Designing a minibinder against SecB

The target is preprotein translocase subunit SecB from Anaerofustis, possibly one domain of it: MHNFVDYFEEDEVCDLTSVSFVSPEFRENLDFGVTDEIEILEANNKELIIDFTRTLVYENDDDVEPFLQVSATANFSVKDDFNDTIVLMSKTSDLENKILENEEFFLSSTISGVSLLISQVLSSFGKVPVITPPVFMSEDDEE

The starting design is an 80-residue minibinder: SSEKSKIKRKYKLSPEEIVKNLLELLQSDDSPKELIEEIYYNLPNSEIDRFEKALDSVSGKYDKDDVEFVRKLLKKLRER

Computed backbone of the complex, before any changes:
């Protein structure tokens, strides 16, 4: 039996795919609302492609007015010996669980890059340079 | 292609949480300190007090060297 990460080559291709920014009015003492989204775009006998999107809103009344959204993809190559295993798993929710159980391998580089880019964009427009979490957050919300 | 699967998480960030995230980035031996300094060079002066208060509120949970890095960063910003 192999660990799930052993099914993949170690080389990751990370691509920034979208940045959307509408410069908000400066507001003091506001908290930020953040939404993280992970989507499996592709899972086949050659590759696993994961999309990560982070969206920022001000916590005024609601999160109806996002001012910054960043998306990136992480592409992982499947080792030849394991092609059929990945395809079978793509048809169940078990694949998402396996990815999240191995967040450091699958998501850490991409999320850290998005976190720093968000801070750089905000800083470049004279806003508070928010450092968003370099991980996929699950425990710090109102759960 | 496979069936699409999407997972969403929502959370809130206050200055305390932002400073925590910064301190967690600094825990790595190869943390990006020079990049962090470049990013924070443009922190508005009106926010420095808020970030210092946030640092004080969370500092007990983190390594003293990392806390001192953030404290020196904020001090440099006051003097820029």
């Amino acid at each position: 039996m192999h660990n799930f990460v052993d099914y993949f080559e170690e080389d990751e291709v990370c691509d920034l795919t979208s940045v959307s920014f509408v410069s908000p009015e400066f507001r003091e003492n506001l908290d930020f609302g953040v939404t993280d989204e992970i989507e499996i775009l592709e899972a086949n006998n050659k590759e696993l492609i994961i999309d990560f999107t982070r969206t920022l809103v001000y916590e005024n009344d609601d999160d109806v007015e996002p001012f910054l959204q960043v998306s990136a993809t992480a592409n992982f190559s499947v080792k030849d010996d394991f092609n059929d295993t990945i395809v079978l798993m793509s048809k169940t929710s078990d694949l998402e669980n396996k990815i999240l159980e191995n967040e450091e391998f699958f998501l850490s580089s991409t999320i850290s890059g998005v976190s720093l880019l968000i801070s750089q964009v905000l800083s470049s427009f004279g806003k508070v340079p928010v450092i968003t979490p370099p991980v996929f957050m699950s425990e710090d919300d109102e759960e | 292609s496979s069936e699409k699967s999407k997972i969403k998480r929502k959370y809130k960030l206050s200055p305390e949480e932002i400073v925590k995230n910064l301190l967690e980035l600094l825990q790595s031996d190869d943390s990006p300190k020079e990049l962090i300094e470049e990013i924070y060079y443009n922190l508005p002066n009106s926010e420095i007090d808020r970030f210092e208060k946030a640092l004080d509120s969370v500092s007990g949970k983190y390594d003293k060297d990392d806390v001192e890095f953030v404290r020196k960063l904020l001090k440099k910003l006051r003097e820029r």

The site includes a target strand running from Phe32 through Ile40, a loop around Val128 to Met137, and a helix bearing Leu116, Ser119, Gln120 and Ser123. The binder lays its own strand alongside the target's, while its three helices meet the loop and helix. Every structure and binding outcome here comes from computation, not from experiment. Substitutions always refer to binder residues.

1. What does Arg9 to Ile, in the binder's strand, do to the starting design? Result: Predicted binding is about the same, and the substitution is not kept. Arg9 makes a backbone hydrogen bond with target Asp36 and rests against Phe136, Met137 and Ser138. In a shifted pose, Ile9 pairs with target Val34 and touches Met137 and Glu142. Isoleucine suits strands, and the new contacts may offset the old.

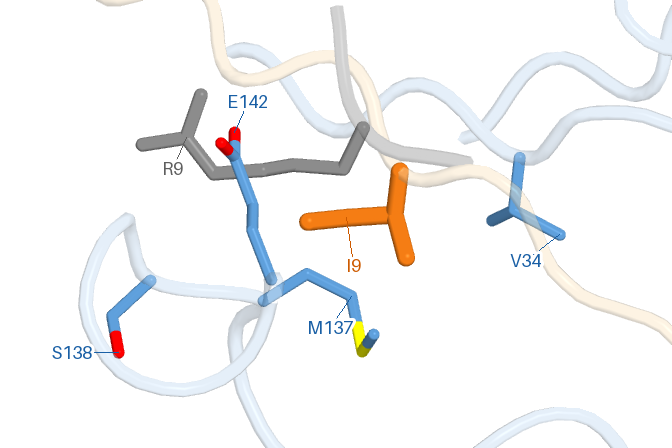
Arg9 to Ile near target Val34, Met137, Ser138 and Glu142, with the old side chain gray, the new one orange and target residues blue. Here and below, any dashes link polar atoms that lie close in one sampled model; the description keeps to bonds found in a majority of the models.

2. How does a mutant with the loop substitutions Ser2 to Leu, Glu3 to Phe and Asn42 to His fare? Result: The modelled interaction gets stronger, making this the best design so far. Ser2 and Glu3 only graze the target, whereas Leu2 packs against its Ile40 and Ser90, and Phe3 lies along Lys91 to Ser93, with a backbone bond to Ser90. His42 still touches target Ser123 but lacks the asparagine's hydrogen bond. Larger nonpolar groups may anchor the tail, though no substitution is tested alone.

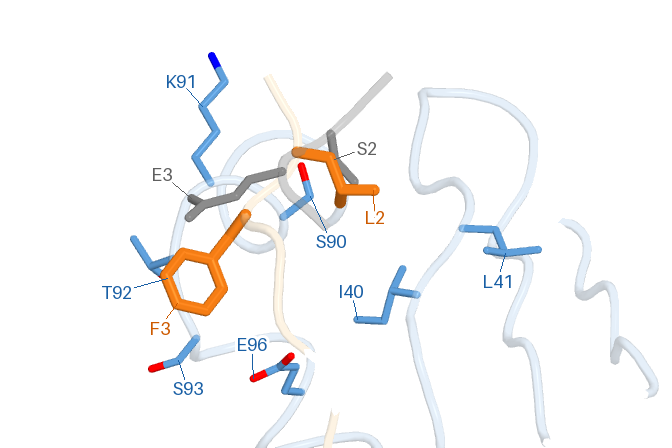
Glu3 to Phe and Ser2 to Leu near target Ile40, Ser90, Lys91, Thr92 and Ser93.

3. What follows from Phe3 to Tyr in the tail, Leu13 to His in the strand and Arg50 to Ser in the third helix? Result: This mutant is predicted to bind worse and is dropped. The pose moves, and Tyr3 loses the backbone bond to target Ser90. Leu13 pairs with target Phe32 and packs against Val34, Thr132 and Pro133, while His13 merely touches Phe32 and Val130. Ser50 gives up a salt bridge with target Asp31. Any of these losses could matter.

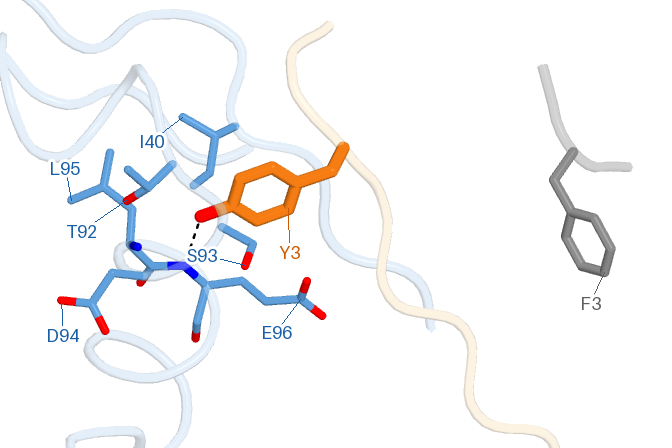
Phe3 to Tyr near target Ile40, Thr92, Ser93 and Glu96.

4. What if Lys12 to Leu and Leu13 to Arg, in the strand, join Ile18 to His in the first helix? Result: Predicted binding is weaker, so none is kept. Leu12 cannot form the lysine's salt bridge with target Glu59. In the altered pose, Arg13 trades its pairing and packing for a hydrogen bond to the backbone of target Ile131. His18 keeps target Val130 but loses Phe32. Polar groups may fit this nonpolar patch poorly.

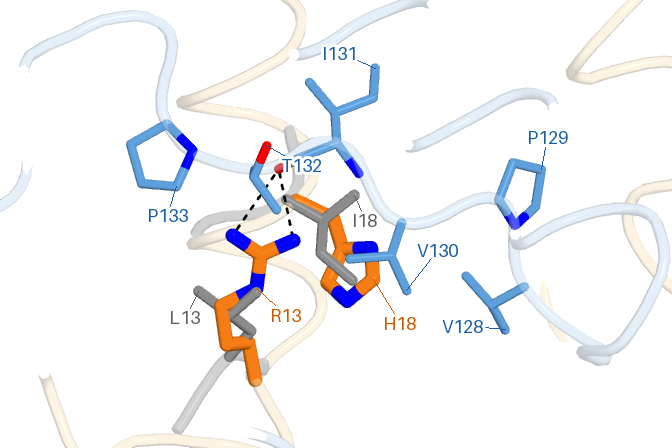
Leu13 to Arg and Ile18 to His near target Pro129, Val130, Ile131 and Thr132.

5. How does the model treat Arg9 to Glu together with Leu22 to Met in the first helix? Result: The mutant scores far below the best design so far and is discarded. In that design, Arg9 forms a salt bridge with target Glu103 and lies against Glu139, while Leu22 touches Ile131. The mutant cannot be placed reliably, so its contacts are unknown. Since isoleucine is tolerated at position 9, repulsion from the acidic surface is a better guess than loss of arginine alone, though Met22 may contribute.

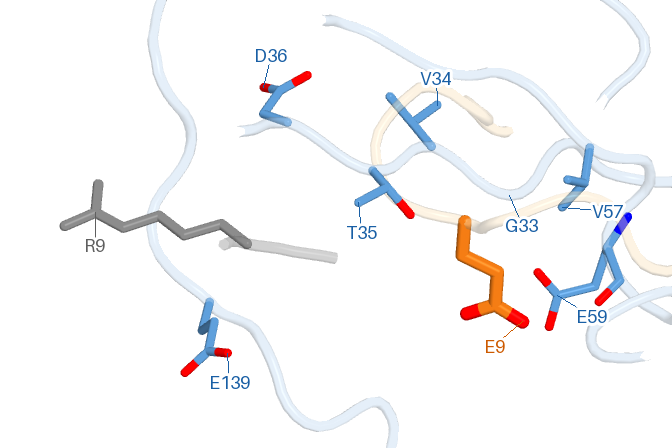
Arg9 to Glu, overlaid on the earlier design's pose, near target Val34, Asp36, Glu59 and Glu139.

6. What comes of Ser1 to Asp at the tip, with Lys8 to Tyr and Leu13 to His in the strand? Result: By the model, this mutant is far less likely to bind, and it is set aside. Ser1 hardly meets the target, Lys8 rests on its Glu37, and Leu13 pairs with its Phe32. No dependable pose emerges for the mutant. His13 is again a suspect, and the added negative and lost positive charge may also disfavor this acidic target.

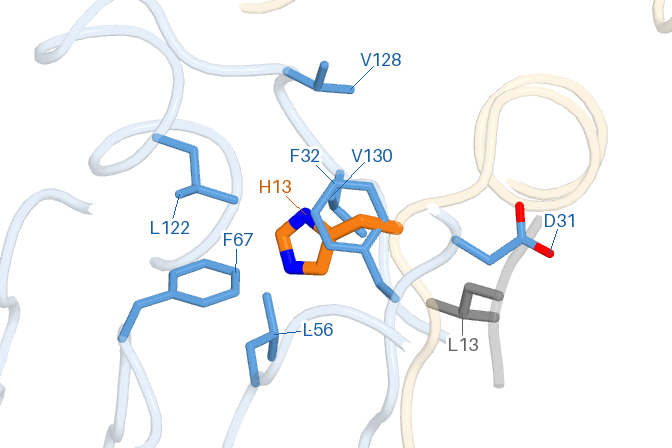
Leu13 to His, overlaid on the earlier design's pose, near target Asp31, Phe32, Val128 and Val130.

7. What does Leu13 to Gln do by itself? Result: The modelled interaction gets weaker, so leucine stays. Gln13 hydrogen-bonds to the backbone of target Pro129 and Ile131, but gives up pairing with Phe32 and packing against Val34, Thr132 and Pro133. The pose shifts, and the binder's tail loses contacts too. Leucine's nonpolar fit appears to be worth more than the new hydrogen bonds.

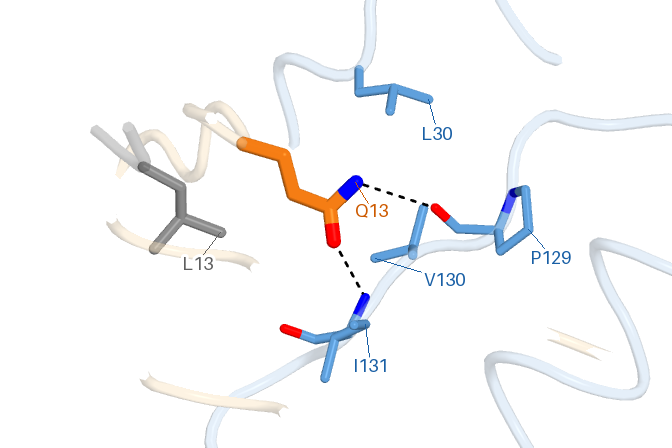
Leu13 to Gln near target Leu30, Pro129, Val130 and Ile131.

8. Where do Ser5 to Gly in the tail, Ile18 to Met in the first helix and Ile36 to Phe in the second lead? Result: Predicted binding is stronger, and this becomes the best design so far. Met18 retains target Phe32 and Val130 and also reaches Ile131. Gly5 loses a hydrogen bond to target Glu96, while Phe36 brushes target Leu116, where isoleucine has no lasting contact. Flexible methionine may fill the nonpolar patch better, but the credit belongs to the set.

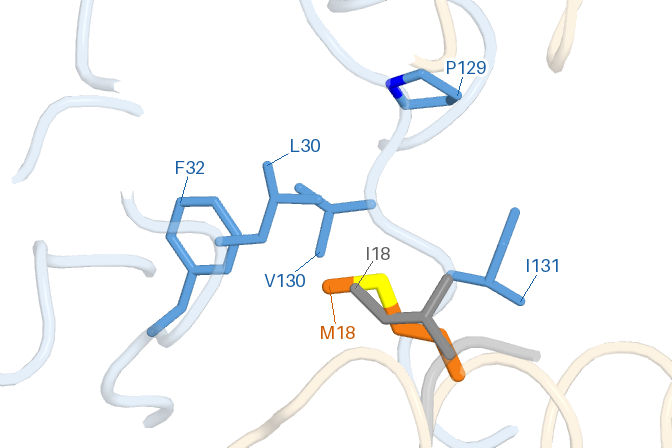
Ile18 to Met near target Leu30, Phe32, Val130 and Ile131.

9. How do the neighboring strand substitutions Lys12 to Glu and Leu13 to Met perform? Result: The mutant is predicted to bind worse and is not carried forward. Glu12 loses the salt bridge with target Glu59 and might repel it. As the pose shifts, Met13 packs against target Val130 instead of Val34 and Thr132, and no longer pairs with Phe32. Leucine's shape may matter as well as its nonpolar character, though Glu12 clouds that inference.

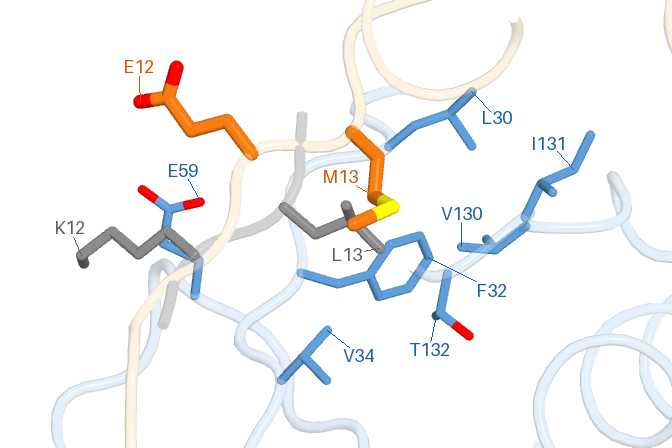
Leu13 to Met and Lys12 to Glu near target Phe32, Val34, Glu59 and Val130.

10. What is the effect of Leu35 to Lys in the second helix? Result: This mutant scores above the best design so far and replaces it. Leu35 packs against target Gln120, yet Lys35 has no persistent partner, so local contacts do not explain the gain. Elsewhere, binder Lys8 gains a salt bridge with target Glu37, and binder Asn21 reaches target Pro134. Extra positive charge may suit the acidic target.

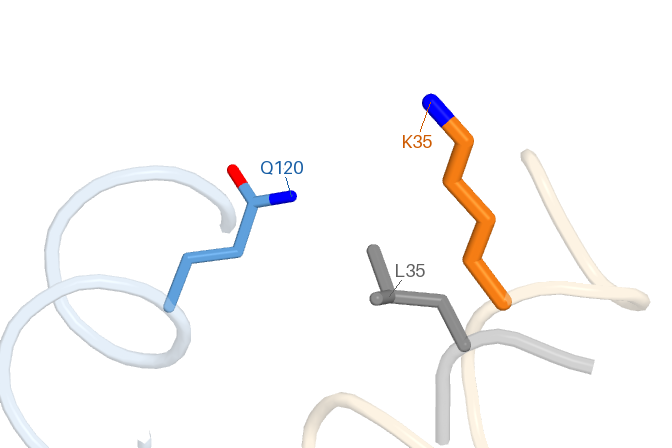
Leu35 to Lys near target Gln120.

11. What happens with Asn21 to Met in the first helix? Result: The modelled interaction gets much weaker, and asparagine is retained. Asn21 hydrogen-bonds to the backbone of target Ile131 and packs along Ile131 to Pro134. Met21 keeps most of that packing but loses the bond and Pro134. Asparagine's amide probably satisfies a backbone group that methionine would cover without bonding.

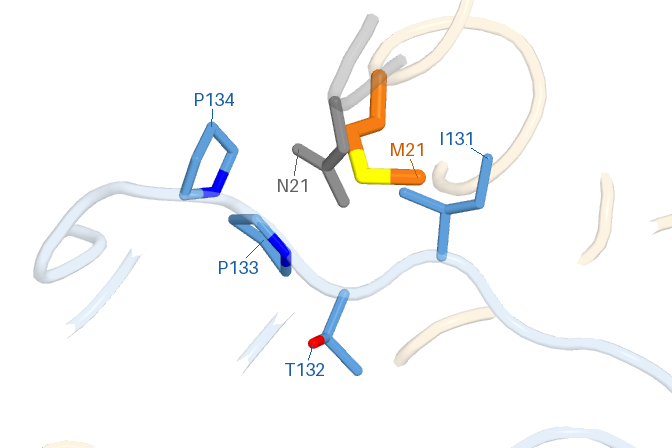
Asn21 to Met near target Ile131, Thr132, Pro133 and Pro134.

12. Does Lys4 to Pro, in the tail, make a difference? Result: Predicted binding is essentially unchanged, and Lys4 stays. Neither residue contacts the target consistently. Binder Leu2 comes away from target Ile40, and binder Phe3 from target Ser90 and Lys91, suggesting that these tail contacts count for little in this design.

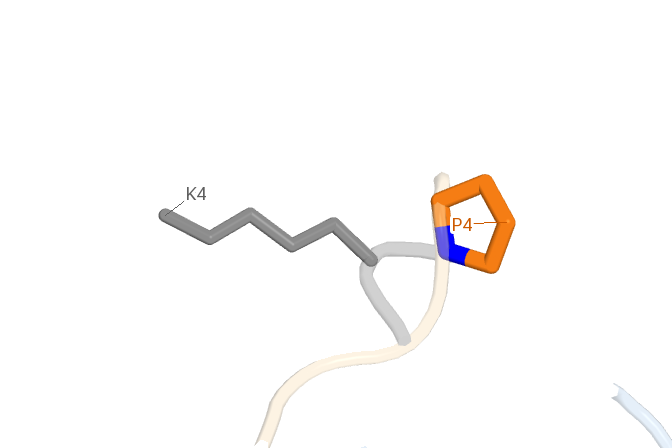
Lys4 to Pro, with no target residue close enough to be drawn.

13. What about Ser14 to Asn, just after the strand, with Tyr40 to Leu in the second helix? Result: The mutant is more likely to bind, by the model, and becomes the best design so far. Asn14 lightly touches target Leu30 and Asp31, where serine has no regular contact. Leu40 keeps the tyrosine's packing against target Pro129 and Ile131 but loses Ser119. Binder Lys12 also loses its salt bridge with target Glu59. Smaller leucine may sit more comfortably, but the contacts offer no clear explanation.

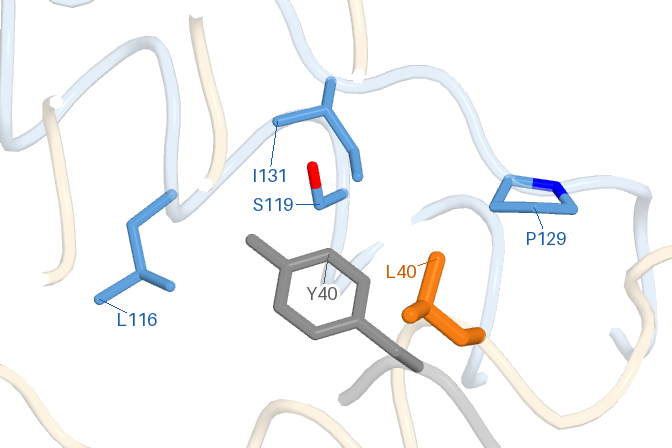
Tyr40 to Leu near target Leu116, Ser119, Pro129 and Ile131.

14. How does the binder respond to Phe3 to Leu in the tail, Ile7 to Lys in the strand and Leu25 to Val in the first helix? Result: Predicted binding is weaker, and the mutant is dropped. Leu3 packs against target Ser90 and Lys91, whereas Phe3 now only skims the surface. Lys7 preserves the isoleucine's contacts, and Val25 still touches target Pro134, although binder Asn21 loses it. The contacts explain little, but placing a charge against target Ile38, Leu100 and Phe136 may be costly.

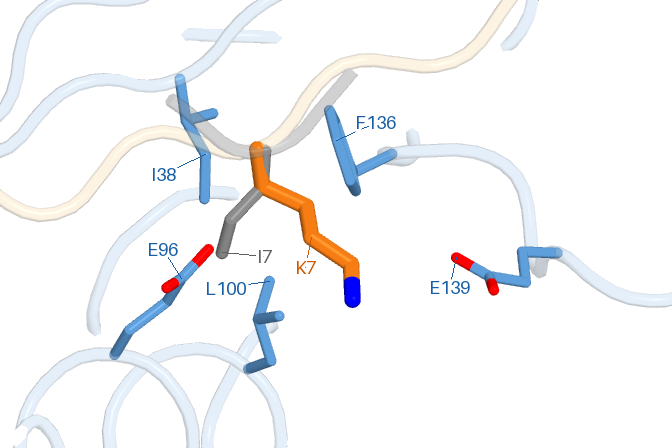
Ile7 to Lys near target Ile38, Glu96, Leu100 and Phe136.

15. What do Phe3 to Arg in the tail, Met18 to Leu in the first helix and Ile39 to Tyr in the second do together? Result: This mutant is predicted to bind far worse and is discarded. Arg3 gains a salt bridge with target Glu96, but Leu18 loosens the methionine's packing against target Leu30, Phe32, Val130 and Ile131. Tyr39 leaves target Ser119 and Gln120 for Pro129 and Ile131. Binder Asn21 loses packing too, so the bulky ring, the shorter leucine or both may unsettle the helices.

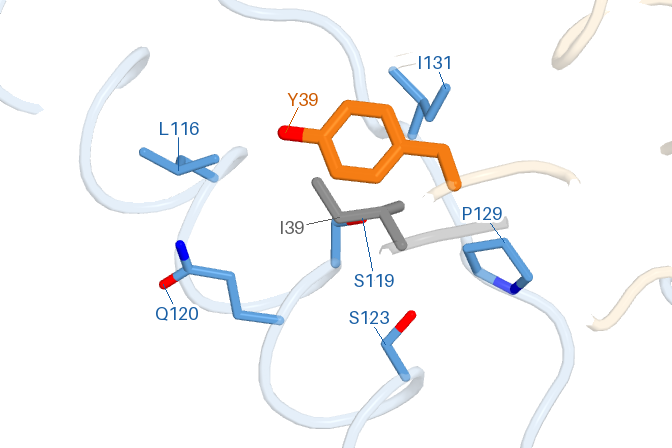
Ile39 to Tyr near target Ser119, Gln120, Pro129 and Ile131.

16. How does Lys8 to Gly in the strand combine with Leu25 to His in the first helix? Result: The modelled interaction stays about level, and neither is kept. Gly8 gives up packing against target Thr35 and Glu37. His25 still touches target Pro134 and adds hydrogen bonds to Ser115 and the backbone of Thr132. The gain and loss may cancel, or both may be small.

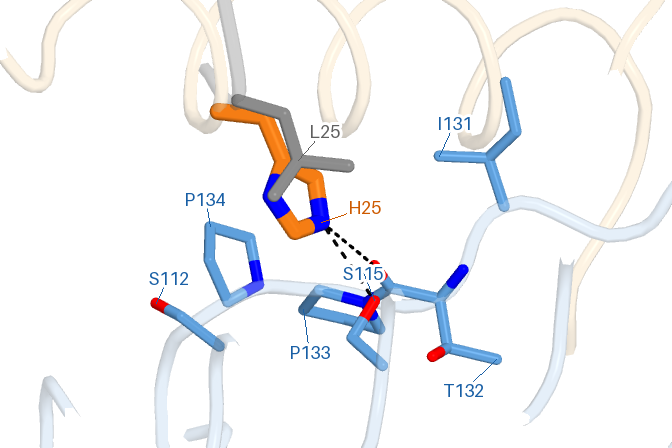
Leu25 to His near target Ser115, Thr132 and Pro134.

17. What does Lys12 to Pro do within the strand? Result: The mutant scores far below the best design so far, so lysine remains. Lys12 rests against target Asn60, which Pro12 scarcely reaches, and binder Lys10 loses target Thr35. These modest changes hardly account for the drop. Proline has a constrained backbone with no amide hydrogen, and probably disturbs the strand between binder Tyr11 and Leu13.

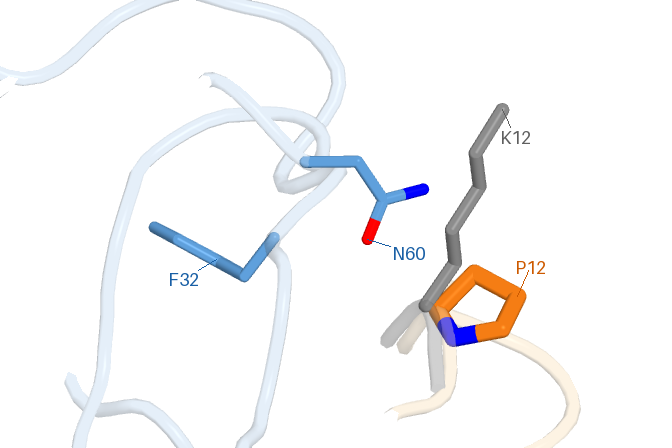
Lys12 to Pro near target Phe32 and Asn60.

18. Does Ser46 to Asp, in the third helix, matter? Result: Predicted binding is about the same, and the substitution is not adopted. Ser46 only grazes target Glu28, and Asp46 has no stable contact. The position seems too peripheral for its charge to count.

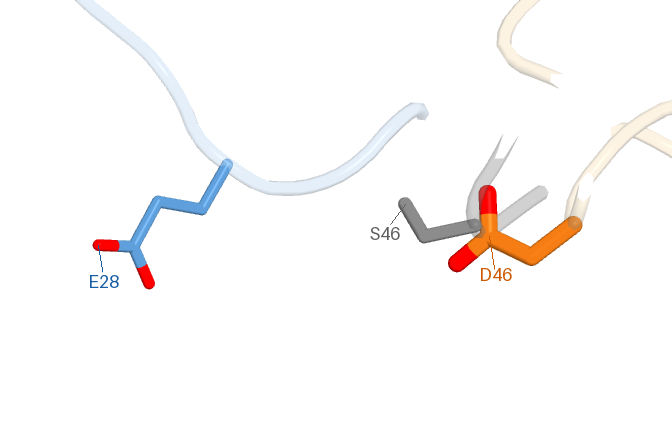
Ser46 to Asp near target Glu28.

The overall best is mutant 13, which carries the substitutions from mutants 2, 8 and 10 as well as its own. It has a confidently modelled interface and is predicted to bind far better than the starting design.

Its sequence is: SLFKGKIKRKYKLNPEEMVKNLLELLQSDDSPKEKFEEILYHLPNSEIDRFEKALDSVSGKYDKDDVEFVRKLLKKLRER

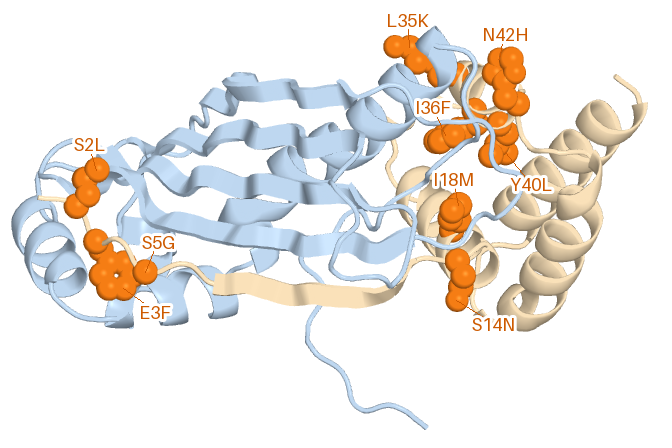
The final complex, with the target pale blue, the binder pale orange and side chains that differ from the start shown as orange spheres.

The predictions favor a binder strand whose positions 7, 9, 11 and 13 pair with target Ile38, Asp36, Val34 and Phe32. Leucine is preferred at 13, and a nonpolar residue probably at 7. Position 9 accepts arginine or, in the starting design, isoleucine. Tyr11, never varied, adds packing and hydrogen bonds to target Asp36 and Arg54.

Against the target loop, the predictions favor Asn21 for its hydrogen bond to the Ile131 backbone, and lysine over leucine at nearby binder position 35. Met18, Ile39 and Leu40 supply nonpolar packing in the best design, though they are judged only in combinations. Positions 4 and 46 tolerate the substitutions tried. The model most clearly argues against proline at 12, glutamine at 13 and methionine at 21, and more tentatively against acidic residues in the strand, a charge at 7 and a bulky ring at 39.